# Editing a nanobody against a Hydrogenophaga tetratricopeptide repeat protein

The target is a tetratricopeptide repeat protein from an unclassified Hydrogenophaga, possibly one domain of it: MQQDITAEALFGPLPINMDQLAQLFQAARAAGEGGQTLGQARKISARDLDALCNKAMALCDEERWQEAGLIALQLALHDPRNSRFLFLAGTCLQRMMEFQAAAGLFGLSSIDNEHPIVVFRMAECLAAASQFEPAREAFDACHEMCRGHLDLRDLQDACADALTKLTQH

The starting nanobody, numbered sequentially along the chain: QVQLQESGGGLVQSGGSLRLSCAASRNLRDFFNMGWYRQAPGNQRELVASISRVGVTNYVDSVKGRFTISRDIAENTVYLQMNSLNPEDTAVYYCKGTDDWFETLKSYWGKGTQVTVSS

Folding the sequences together gives this model.
Amino acid sequence: MQQDITAEALFGPLPINMDQLAQLFQAARAAGEGGQTLGQARKISARDLDALCNKAMALCDEERWQEAGLIALQLALHDPRNSRFLFLAGTCLQRMMEFQAAAGLFGLSSIDNEHPIVVFRMAECLAAASQFEPAREAFDACHEMCRGHLDLRDLQDACADALTKLTQH
Amino acid sequence: QVQLQESGGGLVQSGGSLRLSCAASRNLRDFFNMGWYRQAPGNQRELVASISRVGVTNYVDSVKGRFTISRDIAENTVYLQMNSLNPEDTAVYYCKGTDDWFETLKSYWGKGTQVTVSS
């Protein structure tokens, strides 16, 4: 049996106020200016971060979106180029109906490696936040990314349907 | 493990109505798209109706105006209201859900429910 790992074991106590969260952002910025991630600066292995990500996903399966989201945000702070952590954080925020913030996280997740599913999630959140022109642009981009890929046909069709609905705004 | 369970099929006279239900073992918002498909003997499985995570619906032309797809997020259930049924609607009806976790699309199918429309 694989050993359980907790966010508190890797990161210490979860932030409970804005001062603690700001301290995490400051540490992440300082590490980035030194050419390393916060996780690297704190000597936290990629394997441990991935294991914690899996536990956050299990919390999502239990619909514990706030708990999962806090873990996912800390994961992203410790490895900000890991699109999986940003995608999970965005998903948790989307499920909590924090659409503007979710769109931002999905957008960050796509910076280095655009993936049609991530762009689709961003577009959904933009539309839900009533940002219709950016939503149309994102759905159109996603639709183009799906072109010629049979395994993405269902996603391409969903983009087309969404674009049609958005013509009424 | 995702499970989709269809119900509501059966035998109905031409012109009649049926309501199909698809109960999901997971929150419907986990699926970017859910839909109803049907397969008559000797034919390929075809889309009948779909509903996206944000509520956008789509229908094949042959059922527009007669069938309505809807959902109840609280009950994790998708419905297909089928009105003005005719013998050409006779098929096994399948529920499909597609999730989009972690840069992959994965589809899940129910086991199907038979709908038979007599003349």

Every structure and binding effect described here is a computational prediction, not a measurement.

## Trial 1: N58S/D100M

N58S/D100M is predicted to bind more weakly than the starting design, our first incumbent. In the incumbent, Asn58 in CDR2 only grazes the target's Asp161, while Asp100 in CDR3 lies against target Ile117 and forms a salt bridge with target Arg121. Methionine cannot supply that charge pairing, and serine shortens the reach at 58. The variant has no reliable pose, however, and the loss cannot be assigned to either edit. Neither is kept.

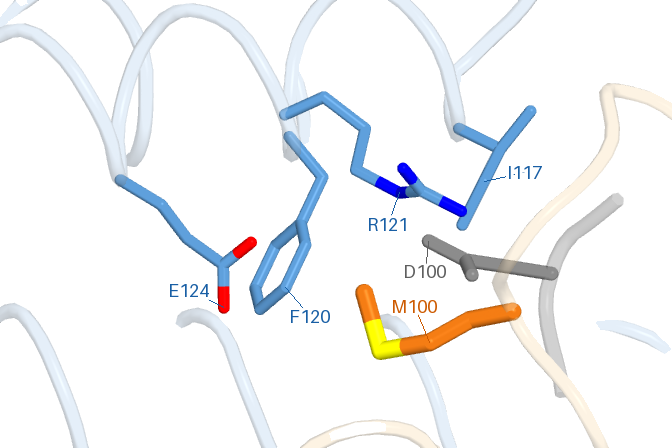
D100M, with the old side chain in gray, the new one in orange, and target residues Ile117, Phe120, Arg121 and Glu124 in blue. Throughout, dashed lines are the polar contacts of just the one model drawn; the discussion ignores those that don't recur across predictions.

## Trial 2: F32E/F102S

Computed binding goes down sharply with F32E/F102S. The binder's Phe32, in CDR1, rests on target Phe120, Asp154, Leu155 and Ala158, and its Phe102, in CDR3, covers target Met57, Arg84, Phe87 and Leu88. Both patches are largely nonpolar. Glutamate would bring a negative charge close to Asp154, and serine would leave much of the other patch uncovered. Either could matter, but the variant cannot be placed with confidence, and both edits are dropped.

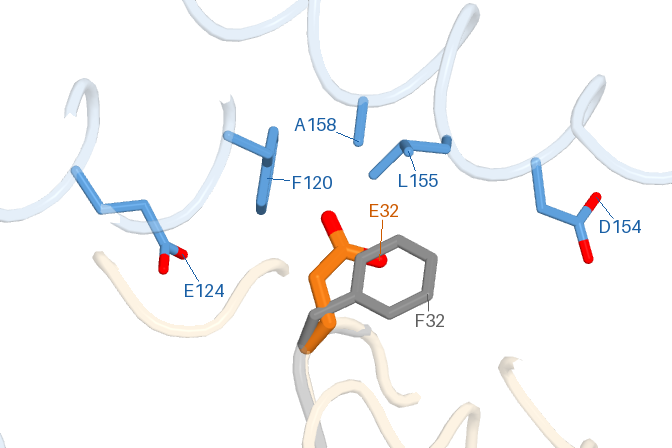
F32E, laid onto the earlier design's pose, with target Phe120, Glu124, Asp154, Leu155 and Ala158.

## Trial 3: V54K/E103S

V54K/E103S is expected to be a weaker binder, so the incumbent stays. Val54 in CDR2 has only a glancing contact with target Glu124, and Glu103 in CDR3 skims target Ser83, His115, Ile117 and Val118. A lysine near a glutamate looks attractive on paper, but no dependable pose emerges to show such a pairing. The light original contacts do not explain the loss.

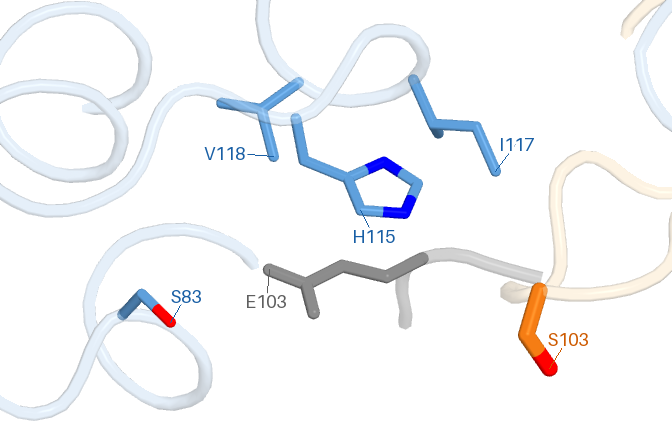
E103S, laid onto the earlier design's pose, with target Ser83, His115, Ile117 and Val118.

## Trial 4: T98K

On its own, T98K is predicted to be harmful, and it is discarded. Thr98 in CDR3 sits just within reach of target Asp154, which already forms a salt bridge with the binder's Lys96. A second long, positive side chain may crowd that pair, although the variant's pose is too uncertain to tell. An acid nearby does not guarantee that a lysine will help.

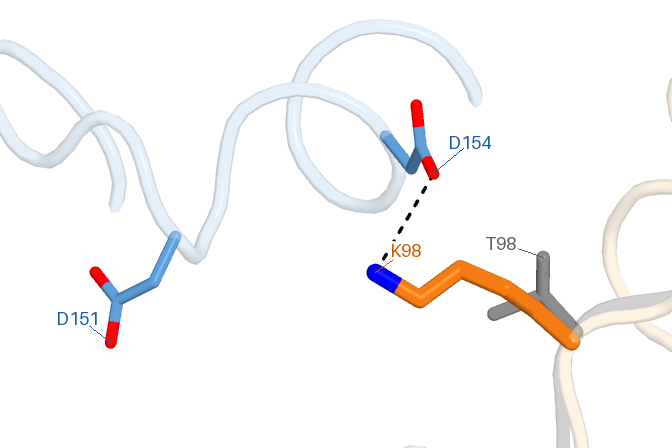
T98K with target Asp151 and Asp154.

## Trial 5: R29Y

R29Y is predicted to bind much more tightly and becomes the incumbent. Position 29 in CDR1 lies against the target's Arg95 both before and after the edit, so what changes is the chemistry of the contact. Arginine places one positive charge beside another, whereas tyrosine offers a neutral ring that can sit comfortably against an arginine. Relief of charge repulsion is a plausible source of the gain.

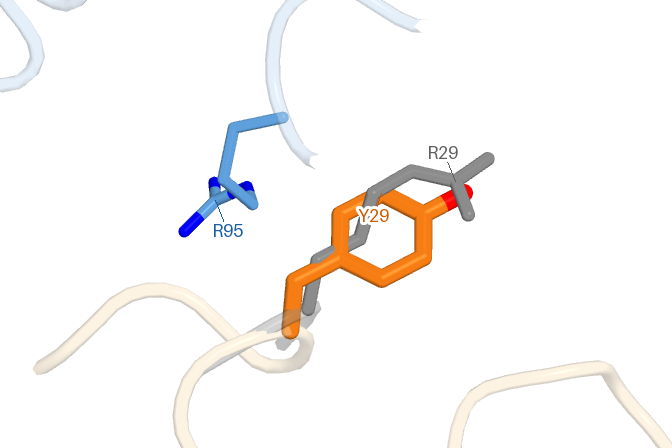
R29Y with target Arg95.

## Trial 6: R53Q/T98Y

With R53Q/T98Y, computed binding falls a long way. Arg53 in CDR2 is close to the like-charged target Arg121, but it also forms a salt bridge with target Glu124. In this incumbent, the binder's Thr98 hydrogen-bonds to target Asp154. Glutamine gives up the salt bridge along with the repulsion, and tyrosine may be too bulky to stand in for threonine. No trustworthy pose is available to test either idea, and neither edit survives.

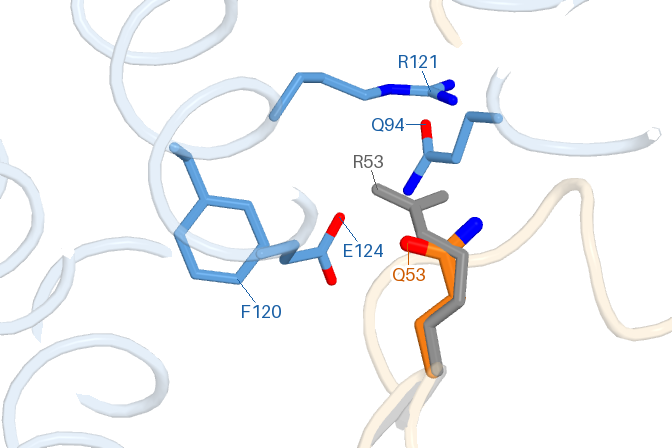
R53Q, laid onto the earlier design's pose, with target Gln94, Phe120, Arg121 and Glu124.

## Trial 7: D30A/R53G

D30A/R53G is expected to be a far weaker binder and is set aside. The edits remove the salt bridges from binder Asp30 to target Arg95 and from binder Arg53 to target Glu124, and the variant lacks a convincing pose. Both trials that replace Arg53 fare badly, which suggests that its pairing outweighs its awkward neighbor. Each includes another edit, so this remains an inference.

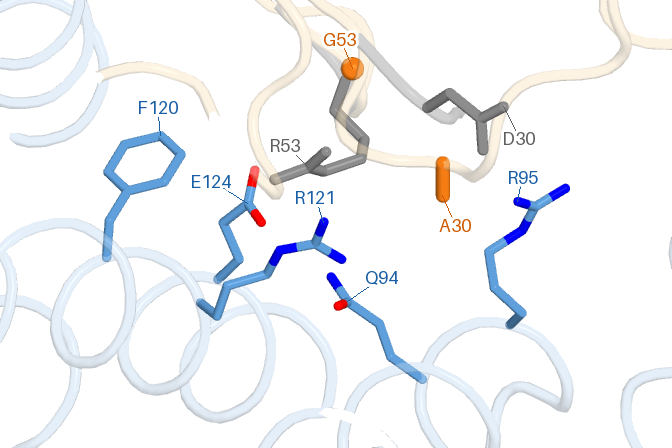
R53G and D30A, laid onto the earlier design's pose, with target Gln94, Arg95, Phe120, Arg121 and Glu124.

## Trial 8: D100G

D100G is predicted to be harmless, though it brings no gain and the incumbent keeps Asp100. Glycine loses the salt bridge to target Arg121 and the contact with target Ile117, yet the backbone hydrogen bond to Arg121 persists. Elsewhere, binder Arg53 settles against target Glu124, and binder Asp30 approaches the like-charged target Glu63. The Asp100 side chain seems dispensable here, so its lost salt bridge is a doubtful explanation for trial 1.

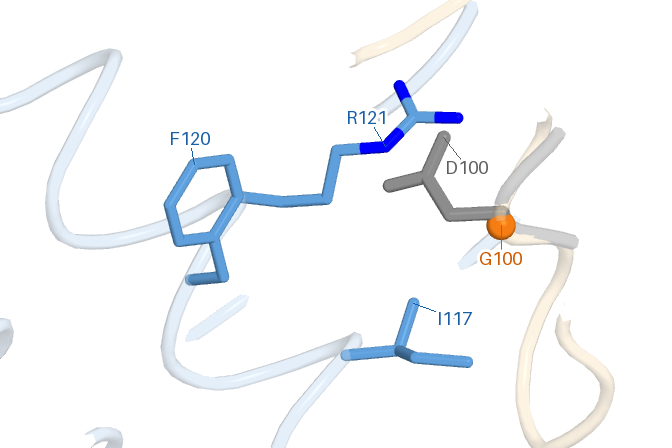
D100G with target Ile117, Phe120 and Arg121.

## Trial 9: F102H/E103L

Computed binding goes up with F102H/E103L, and both edits are carried forward. In the outgoing incumbent, Phe102 lies against target Ser83, Arg84 and Phe87; histidine instead meets target Met57. At binder position 103, leucine gives up glutamate's hydrogen bond to target Asn113, keeps the backbone hydrogen bond to target His115, and nestles against target Phe87 and Ile117. Binder Arg53 also moves against target Glu124.

Leucine suits those hydrophobic neighbors and appears to take over the job of covering Phe87. The edits may therefore work together, and neither can claim the gain alone.

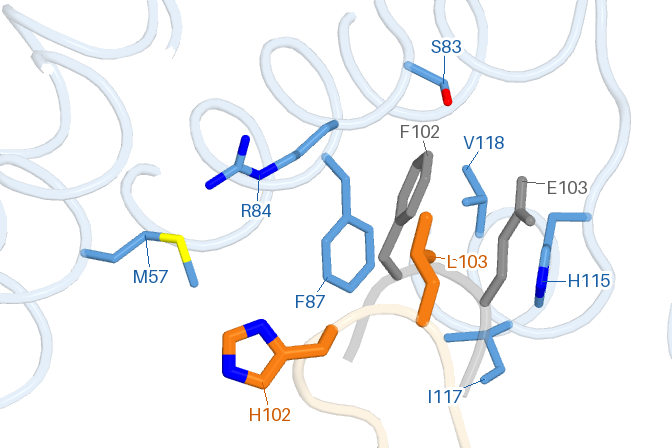
E103L and F102H with target Met57, Ser83, Arg84, Phe87, His115, Ile117 and Val118.

## Trial 10: L103A/L105Y

L103A/L105Y is predicted to be very harmful, and both leucines stay. The binder's Leu103 covers target Phe87 and Ile117, while Leu105, also in CDR3, fits against target Ile117, Leu152 and Leu155. Alanine would shrink one part of this hydrophobic surface, and tyrosine could overfill the other. With no reliable pose for the variant, both explanations are tentative.

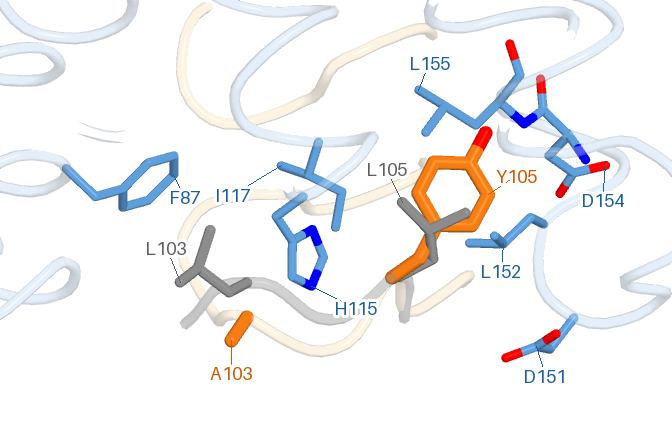
L103A and L105Y, laid onto the earlier design's pose, with target Phe87, His115, Ile117, Asp151, Leu152, Asp154 and Leu155.

## Trial 11: F32I/W101L

F32I/W101L is expected to be a stronger binder and takes over as the incumbent. Ile32 reaches the same target residues as Phe32 did: Phe120, Asp154, Leu155 and Ala158. In CDR3, Trp101 lies against target Cys60 and Thr91, whereas Leu101 meets target Trp65.

CDR1 rearranges as well. Binder Asn33 gains a hydrogen bond to the backbone of target Asp154, and binder Asn27 trades its hydrogen bond to target Arg95 for a backbone one to target Glu63. Against that, binder Asp30 nears Glu63, binder Tyr29 slips off Arg95, and binder Arg53 sits less closely against target Glu124. Smaller hydrophobic side chains may let the loops seat better overall, but their separate effects are unknown.

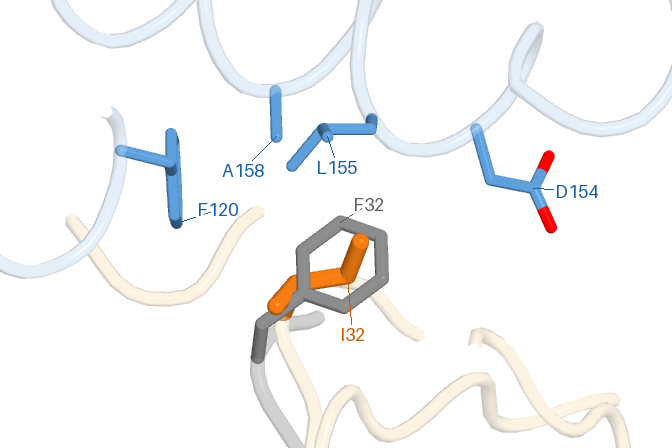
F32I with target Phe120, Asp154, Leu155 and Ala158.

## Trial 12: I32F/N33A

I32F/N33A is predicted to bind far more weakly and is not adopted. The restored Phe32 touches the same target patch as isoleucine, but Ala33 loses the hydrogen bond to the backbone of target Asp154 and finds no lasting partner. CDR2 loosens too, with Ser52 leaving target Asp161 and Val54 leaving target Lys165. A new contact between binder Leu101 and target Thr91 does not compensate. Position 33 may help anchor the binder, although the larger residue at 32 could also be responsible.

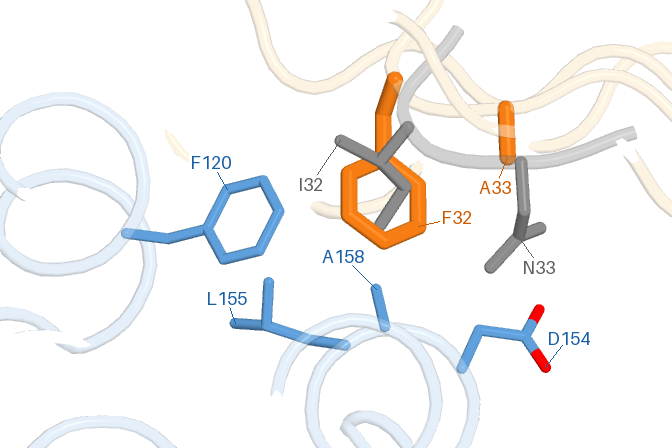
I32F and N33A with target Phe120, Asp154, Leu155 and Ala158.

## Trial 13: D100N/L103V

Computed binding drops steeply with D100N/L103V, leaving the incumbent in place. Asn100 stays against target Ile117 and makes a backbone hydrogen bond to target Arg121, but cannot form the salt bridge. Val103 still touches target Phe87 and His115 but no longer reaches Ile117. The hydrogen bond from binder Asn33 to target Asp154 also disappears.

Since glycine was tolerated at 100, suspicion falls on the shorter side chain at 103. That test used an earlier incumbent, however, so it does not settle the matter.

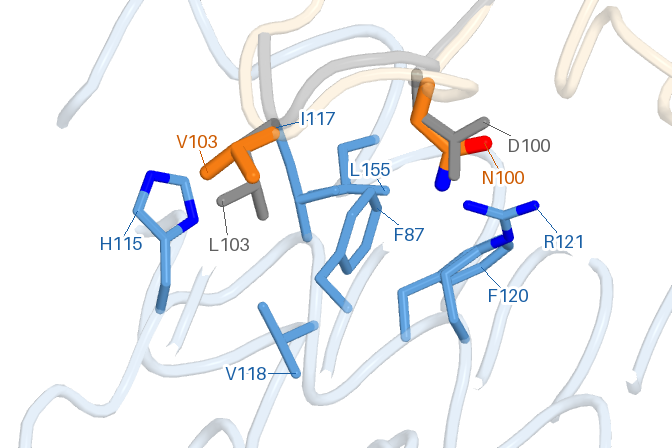
D100N and L103V with target Phe87, His115, Ile117, Val118, Phe120, Arg121 and Leu155.

## Trial 14: D30G/N33K

The pair D30G/N33K is predicted to be helpful, and it gives the next incumbent. Binder Asp30 has a mixed role, pairing with target Arg95 while sitting near the negative target Glu63. Glycine gives up both the attraction and the repulsion. Binder Lys33 replaces asparagine's hydrogen bond with salt bridges to target Asp154 and Asp157, a natural match for this acidic stretch of helix.

In CDR2, Ser52 gains a hydrogen bond to target Asp161, and Val54 closes in on the same residue. Binder Asp100 leaves target Ile117 but gains a backbone hydrogen bond to target Arg121. The lysine is an appealing explanation, though it is never tested alone.

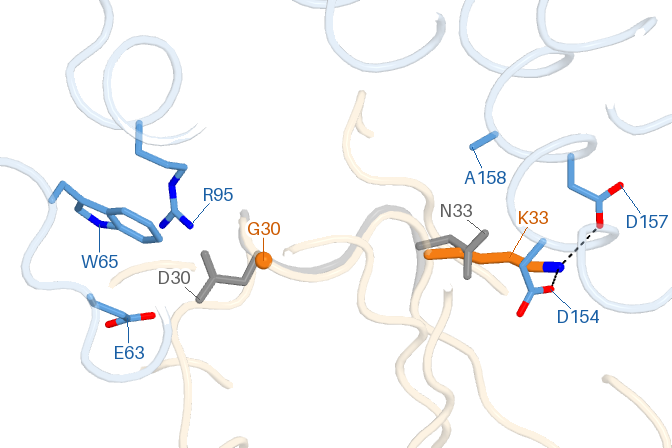
N33K and D30G with target Glu63, Trp65, Arg95, Asp154, Asp157 and Ala158.

## Trial 15: Y29E

Y29E leaves computed binding essentially unchanged, and tyrosine is retained. In this incumbent, Tyr29 again rests against target Arg95. Glutamate only brushes that arginine and forms no salt bridge, despite its opposite charge. Because such different side chains perform alike, the gain in trial 5 probably owes more to removing the binder's arginine than to adding a ring.

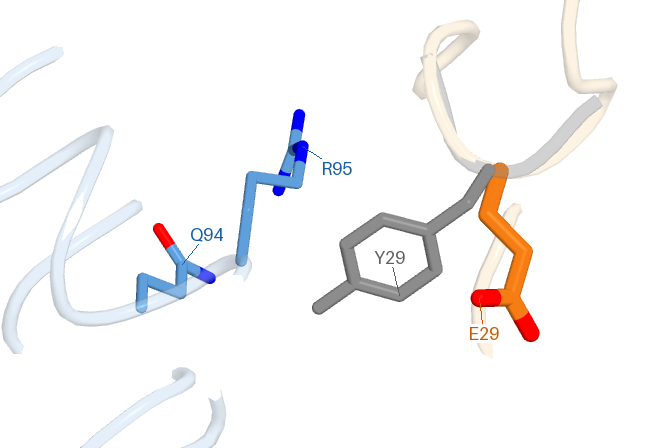
Y29E with target Gln94 and Arg95.

## Trial 16: G30E/I32Y

G30E/I32Y is expected to be a much weaker binder, so neither edit is kept. Locally, it looks promising. Binder Glu30 meets target Trp65 and forms a salt bridge with target Arg95. Binder Tyr32 keeps isoleucine's contacts and adds a hydrogen bond to the backbone of target Leu155. Binder Arg53, Val56 and Asp100 also gain contact with target Glu124, Lys165 and Ile117, respectively.

However, the binder's Ser52 and Val54 both lose their hold on target Asp161. As in trial 12, an aromatic residue at 32 coincides with CDR2 shifting, perhaps because its bulk alters how the binder sits. New contacts do not necessarily add up to a better interface.

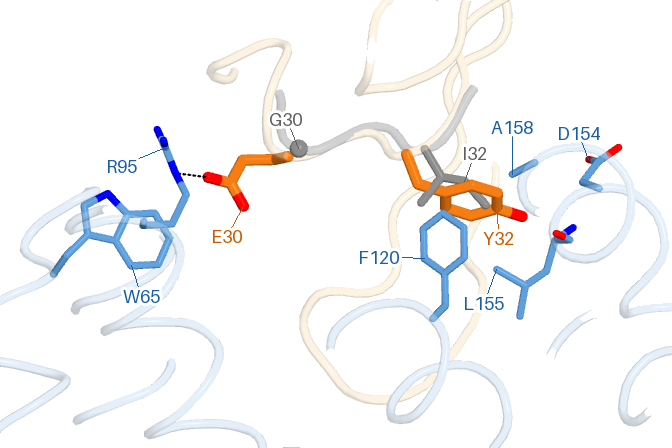
I32Y and G30E with target Trp65, Arg95, Phe120, Asp154, Leu155 and Ala158.

## The final design and what the target wants

The best design comes from trial 14 and carries R29Y/D30G/F32I/N33K/W101L/F102H/E103L. It is predicted to bind much more tightly than the start, with a confidently modelled interface.

Its sequence: QVQLQESGGGLVQSGGSLRLSCAASRNLYGFIKMGWYRQAPGNQRELVASISRVGVTNYVDSVKGRFTISRDIAENTVYLQMNSLNPEDTAVYYCKGTDDLHLTLKSYWGKGTQVTVSS

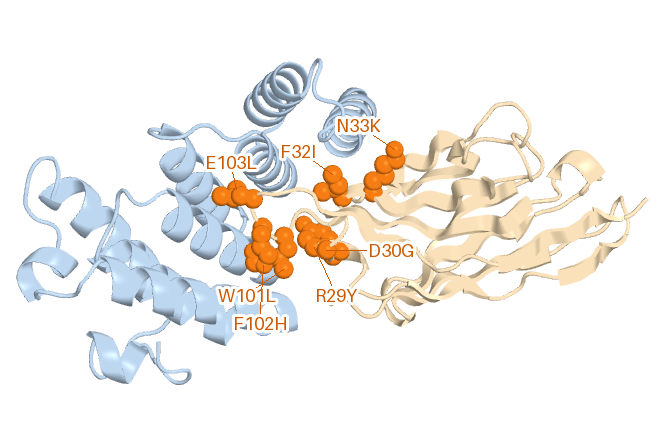
The whole final complex, with the target in pale blue, the binder in pale orange and the side chains that differ from the start as orange spheres.

The predictions favor medium-sized hydrophobic side chains on the target's nonpolar patches. Binder Ile32 covers target Phe120, Leu155 and Ala158. In CDR3, Leu101 meets target Cys60 and Trp65, Leu103 covers target Phe87, and Leu105 lies against target Ile117 and Leu152. Between the first two leucines, His102 touches target Met57 and hydrogen-bonds to target Asp61.

They also favor well-placed positive and polar groups facing the target's acids. Binder Lys33 pairs with target Asp154 and Asp157, Lys96 with Asp154, Arg53 with Glu124, and Arg26 with Asp61. The binder's small Thr98 hydrogen-bonds to target Asp154, while its Ser52 and Asn58 do the same with target Asp161. Binder position 100 appears more forgiving, and position 30 does well with no side chain.

The clearest things to avoid, according to single-edit predictions, are arginine at binder position 29, beside target Arg95, and lysine at 98. Paired edits argue more tentatively against replacing Arg53, shortening Leu103, enlarging Leu105, putting alanine at 33, or placing an acid at 32 or returning a ring there. The predictions favor keeping all three loops seated together over gaining a local bond at the expense of CDR2's hold on the target.